Designing a minibinder against a GAF domain-containing protein

The target is a GAF domain-containing protein from Streptomycetaceae: MPVFGKPLAFSALGRTRKRPATGNTRGRNPSDGGKGNGVHDDLPDGSGAGRRLLAGTLVELADTLGDDGEPDAALRRLAGRCVRLTAVAAAGLLLADEHGDIRVIGASGEPARLLTAADGPGPECYRSGADVGVADLGRPLDPLPADFARRALAAGYVAVFAIPVRHRKEVLGALVLYRTTAGPLPAETAAVARALADAAAVGVLQRRTRRHHQRLAAQLQSALDTRVPVEQAKGVLAERWHVSVEEAFAHLRAHARAHRLRVADLAIGVITGRTHLPPPGP

The starting minibinder is: PSLLEFAEFLQEVMKALQDGDVSEETEREFLERLKREFKSKMPKEEYEEARRALKRIFRAARS

Backbone model:
Amino acid sequence: MPVFGKPLAFSALGRTRKRPATGNTRGRNPSDGGKGNGVHDDLPDGSGAGRRLLAGTLVELADTLGDDGEPDAALRRLAGRCVRLTAVAAAGLLLADEHGDIRVIGASGEPARLLTAADGPGPECYRSGADVGVADLGRPLDPLPADFARRALAAGYVAVFAIPVRHRKEVLGALVLYRTTAGPLPAETAAVARALADAAAVGVLQRRTRRHHQRLAAQLQSALDTRVPVEQAKGVLAERWHVSVEEAFAHLRAHARAHRLRVADLAIGVITGRTHLPPPGP
Amino acid sequence: PSLLEFAEFLQEVMKALQDGDVSEETEREFLERLKREFKSKMPKEEYEEARRALKRIFRAARS
């Protein structure tokens, strides 16, 4: 049971990154014509509200996986939470199943869902395991699938960024972000998106573990359900034949093998009186 | 502290959870780090909410 194989002390993990203060790299002018109804690219108010929303989102993911019969609920909401936490116009979450087939688990809206499902940055991010970013869909630096840029521009998106959902070397999916302003993804937005992608990975891994344990519990219960009749039959035969339980069991097994029966089925026949086993020979 | 700094801290927490490092010792180490790096840099209510969230994350991961 390697339940808690220890990674080395986490607090000793060195970090070499420089901490920028608040990013003031806003190259975006007002792109919203004064029409905003809760689907804005900007954070709700200040860094404090964003920090509380982020922490709350991560708790929701952890709590849902801990006791939930609805394994995908928090994952489905994650794309919408990403939009509220960051300066992006839309988001989609793409996850692979155990066979590698990818699906959009959730999206902030239908245009994002359709784009995230299409061949493009999301599936490429999943396949490569690396960030995929197009800072200006009107002038992409690298080739895109023929229809992706046109469809994204038609939906009002000018930039797209996909961040892998990953655990170590295994890529589990991609979180895809859509913006209405050209330019690179701001560092603060990227950091929030990576935290959410990492939380999604936790959710996928815990869902796999829960399914595995459920399968194991069902297999164990099945094994226990066949064990009781065998124990009872051993007792009945030991009493009937005046032999040890061990000797009774050996004979029971020998008879089952000789007649190509499951031991449990034979045992049930013995205890119900349907099957008469002759005593072992001298 | 900026949202960037907090997001980076939480990324480290998520990585620990992904690796199954969910012990009470690891939780204490993250709580001490939260106190050291963030307590004096944010309003008291906000710090206390972050502290409670971190505790809940580890409790849920252990259940």

None of these binders has been made or tested, so every structure and outcome here is computed rather than measured.

Is the pair of changes E37Q and I57K deleterious to binding of the target? Yes, it is predicted to be strongly deleterious. In the starting binder, E37 on helix 2 has no lasting contact with the target, while I57 on helix 3 rests against the target's L58 and V59. The variant cannot be placed reliably on the target. A charged lysine beside those hydrophobic residues is the likelier cause, although the two changes are not tested separately.

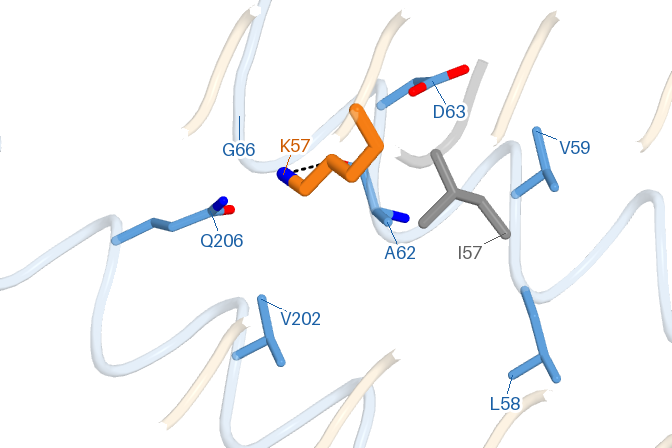
I57K is shown with the old side chain in gray, the new one in orange, and target residues including L58, V59 and A62 in blue. Dashes in these pictures mark polar contacts in a single prediction; the text follows the consensus of the predictions, so the two can differ.

Suppose someone swapped in E49N. Would that be an upgrade for binding? No, it is a predicted downgrade from the parent sequence, the best design so far, which is still the starting one. On binder helix 3, E49 forms a salt bridge with the target's R52. The shorter, neutral asparagine finds no steady partner, the binder shifts, and its I57 loses contact with the target's L58. The charge pair probably helps hold this helix in position.

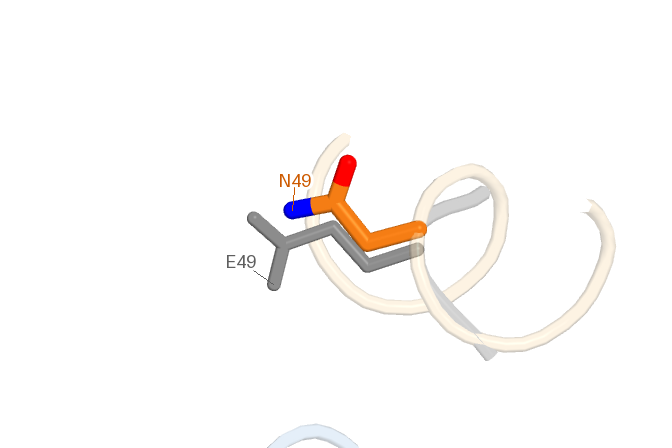
E49N is shown with the old binder laid onto the new pose and no target residue close enough to draw.

Could you say whether, after V22E, the binder attaches to the target better than before? No, it is expected to attach about as before. V22 lies in a binder loop without a regular target partner. Glutamate there just grazes the target's Q206, while binder Q11 loses contact with target R194. Neither difference seems to matter much, and the parent sequence stays as it is.

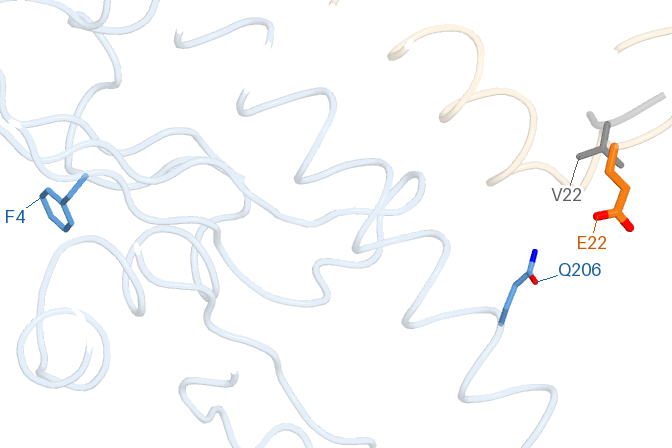
V22E is shown with target residues F4 and Q206.

Is a variant with L4E and M14D something I'd regret ordering, binding-wise? Probably; predicted binding gets far worse. Both positions are on binder helix 1, where L4 touches the target's E188 and M14 nestles among the target's L58, D198 and A199. No dependable bound arrangement emerges for the variant. Aspartate at 14 would remove a long nonpolar side chain and bring a negative charge close to D198, a plausible source of trouble, but this pair cannot show how the blame divides.

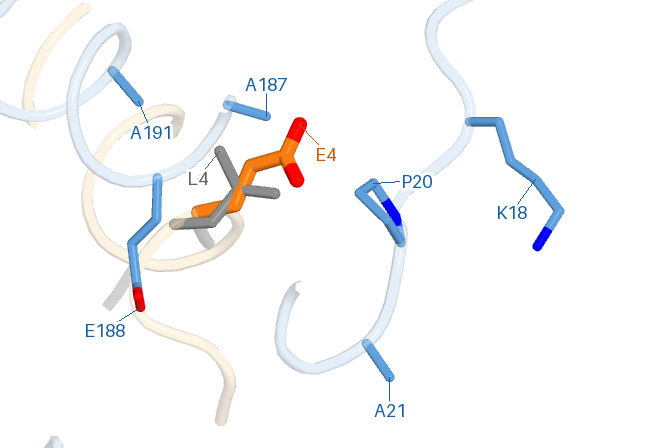
L4E is shown with the variant laid onto the parent's pose, near target residues including A187, E188 and A191.

Is D21E deleterious to binding of the target? No; it is predicted to be advantageous. This binder loop position keeps its negative charge and gains a little length, but neither side chain engages the target steadily. Elsewhere, binder A60 comes to rest against target D63. The effect may be indirect, since contacts at the changed position do not explain it. D21E joins the parent sequence.

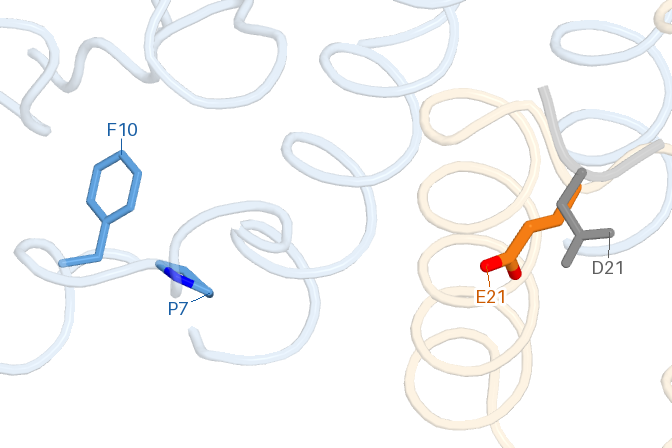
D21E is shown with target residues P7 and F10.

Suppose someone swapped in S2A. Would that be an upgrade? No, it is a downgrade in modelled binding. In the short loop that begins the binder, S2 lightly brushes the target's R51. Alanine brushes the target's E188 instead, and the contact between binder A60 and target D63 disappears. Serine often stabilizes the start of a helix through its hydroxyl group, which might matter here, but these faint contacts do not settle the cause.

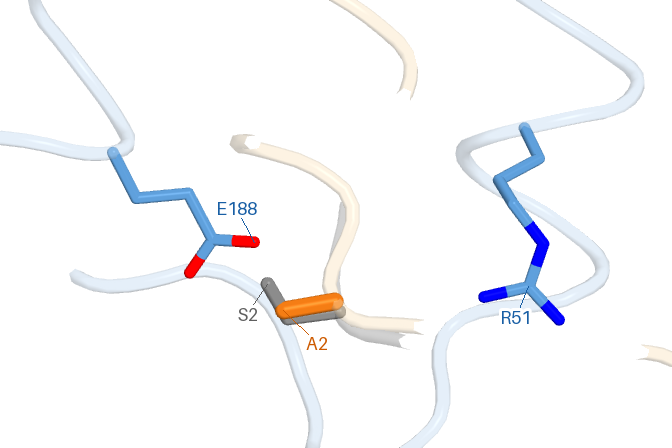
S2A is shown with target residues R51 and E188.

After P1Q, does the binder attach to the target better than before? No, it is predicted to attach less well. P1, the binder's first residue, makes a backbone hydrogen bond to the target's R51, whereas glutamine only skims the target's E188. The binder moves, so that its F6, L10 and M14 pick up contacts with target L54, A195 and L61, respectively. Meanwhile, binder L3 and F6 both leave R51, and F6 also leaves target A55. The new contacts apparently fail to make up for those lost around R51.

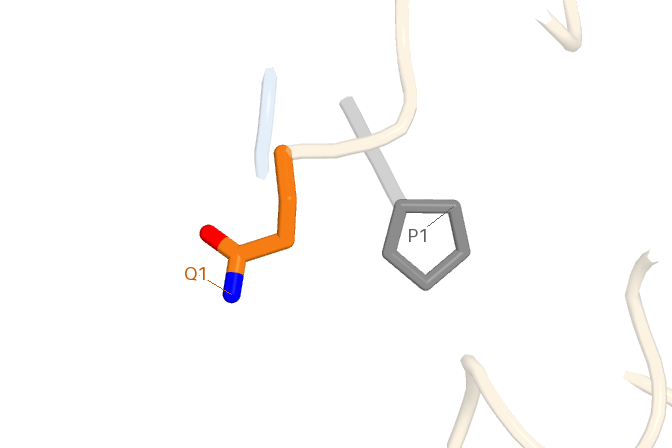
P1Q is shown with the old binder laid onto the new pose and no target residue near enough to draw.

Is Q18L something I'd regret ordering, binding-wise? No, it improves predicted binding. Near the end of binder helix 1, Q18 hydrogen-bonds to the backbone of target D198 and touches target V202. Leucine gives up that bond but lies against the target's H167, D198, A201 and V202, with a backbone hydrogen bond to H167. Farther away, binder P1 settles against target R51, and binder A60 parts from target D63. The nonpolar patch formed by A201 and V202 likely suits leucine better than a polar amide. Q18L is carried forward alongside D21E.

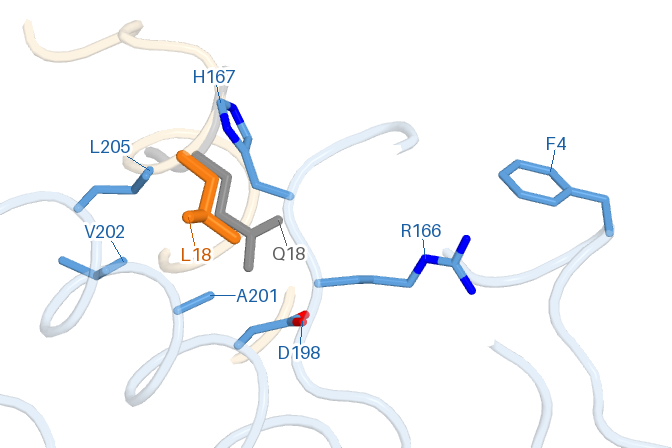
Q18L is shown with target residues including H167, D198, A201 and V202.

Is E49M deleterious to binding of the target? Yes, the computed effect is deleterious. Binder E49 loses its salt bridge with target R52, and the methionine leans on target A55 instead. The binder changes position, taking its R56 and I57 off the target's V59 and its P1 out of close packing with the target's R51. As with asparagine, a neutral side chain seems a poor substitute for the charge pair, even when it finds a contact of its own.

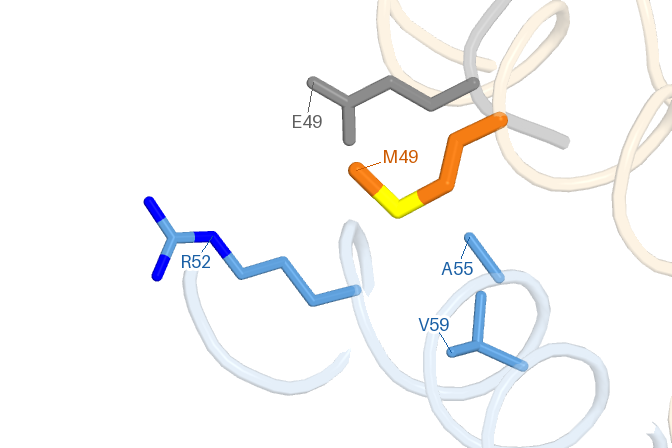
E49M is shown with target residues R52, A55 and V59.

Suppose someone swapped in L4E and A53H together. Would that be an upgrade for binding? Yes, a predicted upgrade. On binder helix 1, L4 touches only target E188, while glutamate reaches both A187 and E188. On helix 3, the small A53 scarcely meets the target's A55 and V59, while histidine sits against both. Binder Q11 also gains contact with target D198, although binder I57 and A60 lose target L58 and A62, respectively.

Histidine may fill a gap, and glutamate may suit the first turn of a helix despite the like charge on E188, but neither change can be credited alone. The result does show that L4E can be tolerated, which points toward M14D as the problem in the earlier pair. Both L4E and A53H enter the parent sequence.

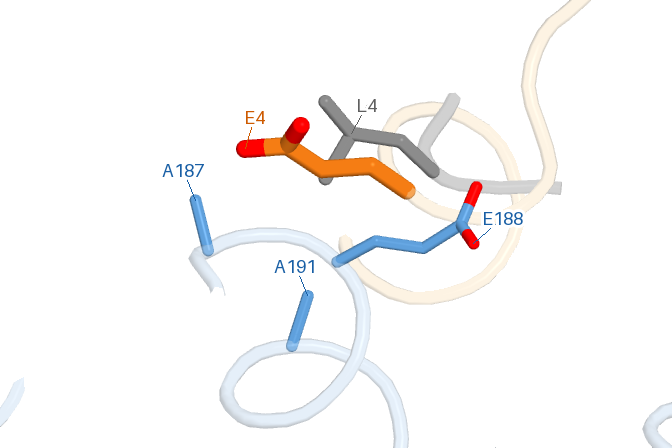
L4E is shown with target residues A187, E188 and A191.

Could you say whether E49M, made in this updated parent sequence, lets the binder attach better than before? No, it is again expected to attach less well. This time the methionine rests on the target's R52, but it cannot form the salt bridge that glutamate makes there. Binder E46 also loses its contact with R52, while binder A60 regains target A62. Merely touching the arginine appears to be insufficient, which strengthens the case for a negative charge at 49.

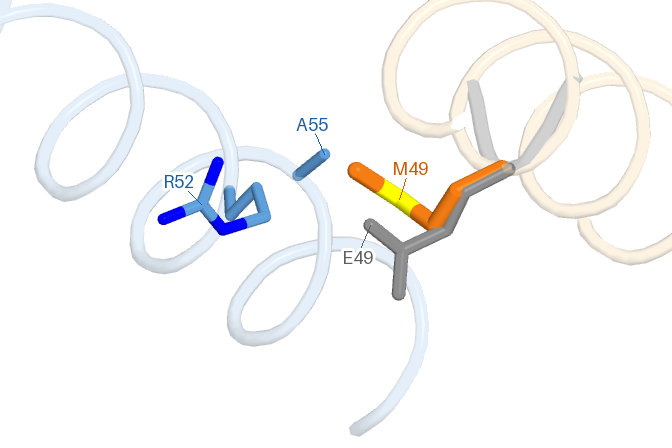
E49M is shown with the old binder laid onto the new pose, beside target residues R52 and A55.

Would I regret ordering L3I together with L10V? Probably; modelled binding gets much worse. On binder helix 1, L3 fits among the target's G50, R51, E188 and V192, and L10 lies against the target's L54, A55 and L58. Isoleucine at 3 no longer reaches V192, and valine at 10 no longer reaches A55, though binder A60 picks up target A62. Both replacements remain hydrophobic, but they branch close to the backbone, which alters their fit and tends to suit a helix less well. Either or both could account for the loss.

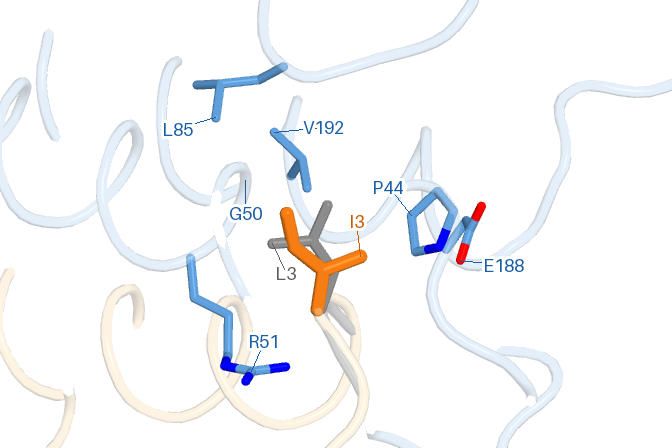
L3I is shown with the old binder laid onto the new pose, among target residues including G50, R51, E188 and V192.

Is Q11Y deleterious to binding of the target? Yes, it is predicted to be severely so. In the middle of binder helix 1, Q11 lies against the target's R194, A195 and D198 and hydrogen-bonds to D198. With tyrosine, the binder's placement is too uncertain for new contacts to be described. The bulky, rigid ring probably cannot reproduce the fit and hydrogen bond of the slender glutamine.

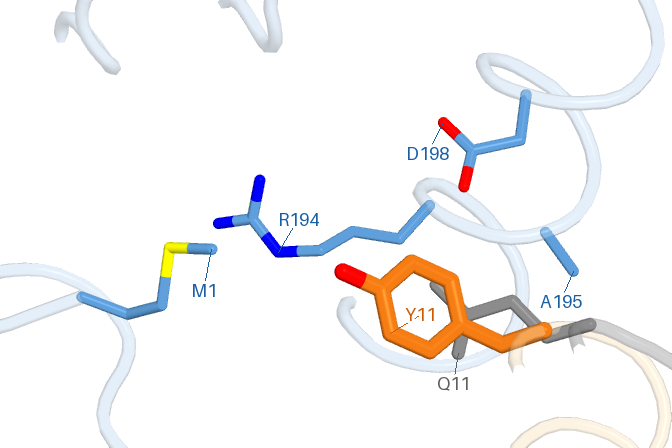
Q11Y is shown with target residues M1, R194, A195 and D198.

Suppose someone swapped in L18M and I57Q. Would that be an upgrade for binding? No, it is a large predicted downgrade. In the parent sequence, L18 covers the target's H167, D198, A201 and V202, and I57 meets the target's V59 and A62. The variant yields no trustworthy complex. Methionine keeps position 18 nonpolar but is more flexible, while glutamine brings a polar group to a hydrophobic surface. The latter looks the more disruptive, though this variant does not separate them.

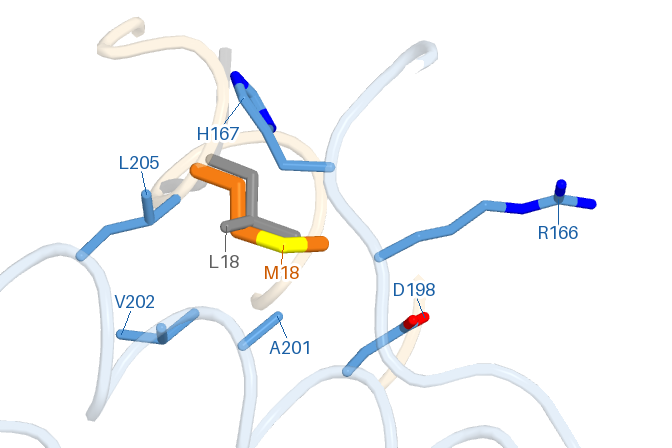
L18M is shown with target residues including H167, D198, A201 and V202.

After L10K, does the binder attach to the target better than before? No, it is predicted to attach far less well. L10 on binder helix 1 faces an entirely nonpolar group of target residues, L54, A55 and L58. With lysine there, the binder has no convincing place on the target. The likely reason is the cost of taking a charge out of water and setting it among side chains that cannot pair with it.

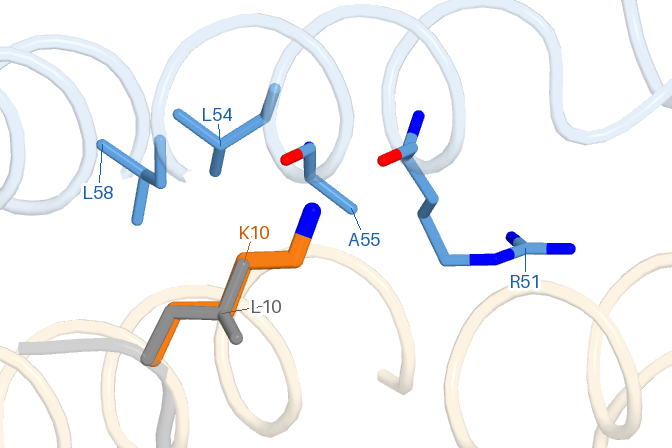
L10K is shown with the variant laid onto the parent's pose, beside target residues R51, L54, A55 and L58.

Is E4D something I'd regret ordering, binding-wise? Probably; predicted binding falls sharply. Near the start of binder helix 1, E4 touches the target's A187 and E188. Aspartate has the same charge but is one carbon shorter, and it keeps only the E188 contact. That alone hardly explains so large a drop, since the original leucine also touches only E188. Aspartate's weaker tendency to form a helix, or a less comfortable placement of its charge near E188, may contribute.

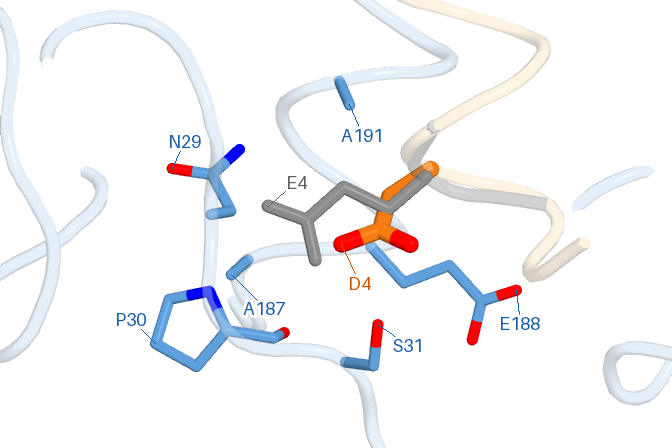
E4D is shown with the old binder laid onto the new pose, near target residues including A187, E188 and A191.

Is the combination of L3I and I57Q deleterious to binding of the target? Yes, it is computed to be highly deleterious. It alters both the helix 1 contact from binder L3 to target G50, R51, E188 and V192 and the helix 3 contact from binder I57 to target V59 and A62. How the variant would sit on the target is left unresolved. Each change has now appeared in two pairs that fare badly, which casts suspicion on both without isolating either.

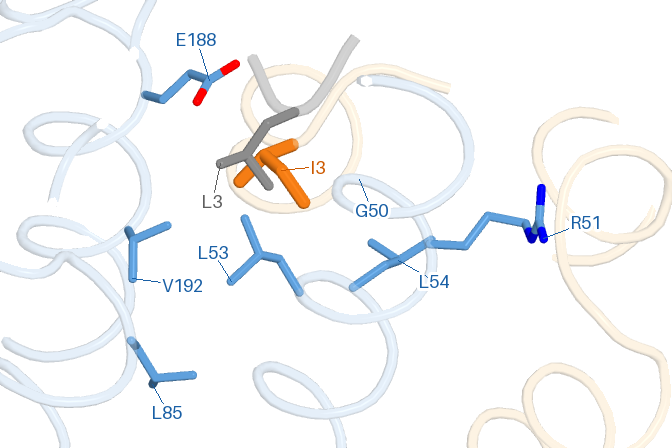
L3I is shown with target residues including G50, R51, E188 and V192.

The best design overall carries L4E, Q18L, D21E and A53H. It is predicted to bind far better than the starting design, and its interface is modelled with confidence. Its sequence is: PSLEEFAEFLQEVMKALLDGEVSEETEREFLERLKREFKSKMPKEEYEEARRHLKRIFRAARS

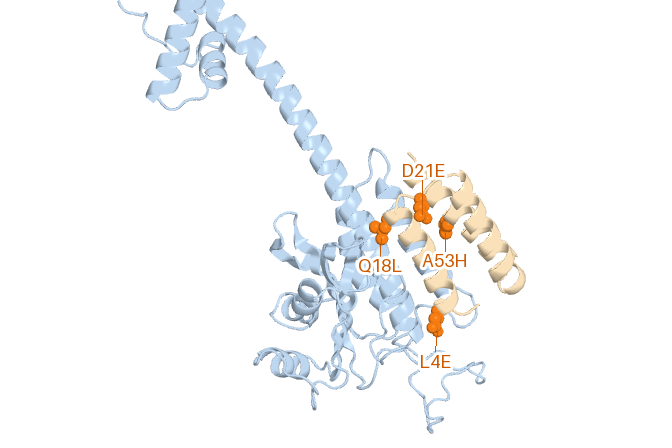
The whole final complex is shown with the target in pale blue, the binder in pale orange, and the side chains that differ from the start as orange spheres.

For this target, the predictions favor a binder that presents a well-fitted hydrophobic face along helices 1 and 3. On helix 1, L3, F6, A7, L10 and M14 cover the target's helical surfaces from G50 to L58 and from E188 to A199, and leucine at 18 extends that face to A201 and V202. On helix 3, I57 meets target V59 and A62, and histidine at 53, adopted together with glutamate at 4, meets target A55 and V59.

Around this face, the predictions favor matched polar partners: glutamate at binder position 49 for target R52, glutamine at 11 for target D198, and the original P1 and S2 beside target R51. Binder D19, E46 and R56 add modelled salt bridges to target R168, R51 and D63, respectively, though no variant tests them. Glutamate at binder position 21 is also preferred, for reasons that remain unclear.

The predictions argue against removing the charge at binder position 49, or placing lysine at 10, tyrosine at 11 or aspartate at 4. Less directly, since the evidence comes from paired changes, they also discourage aspartate at 14, a polar or charged residue at 57, and side chains that branch near the backbone at 3 and 10. Length and shape appear to matter here along with polarity, so even a chemically similar replacement deserves caution.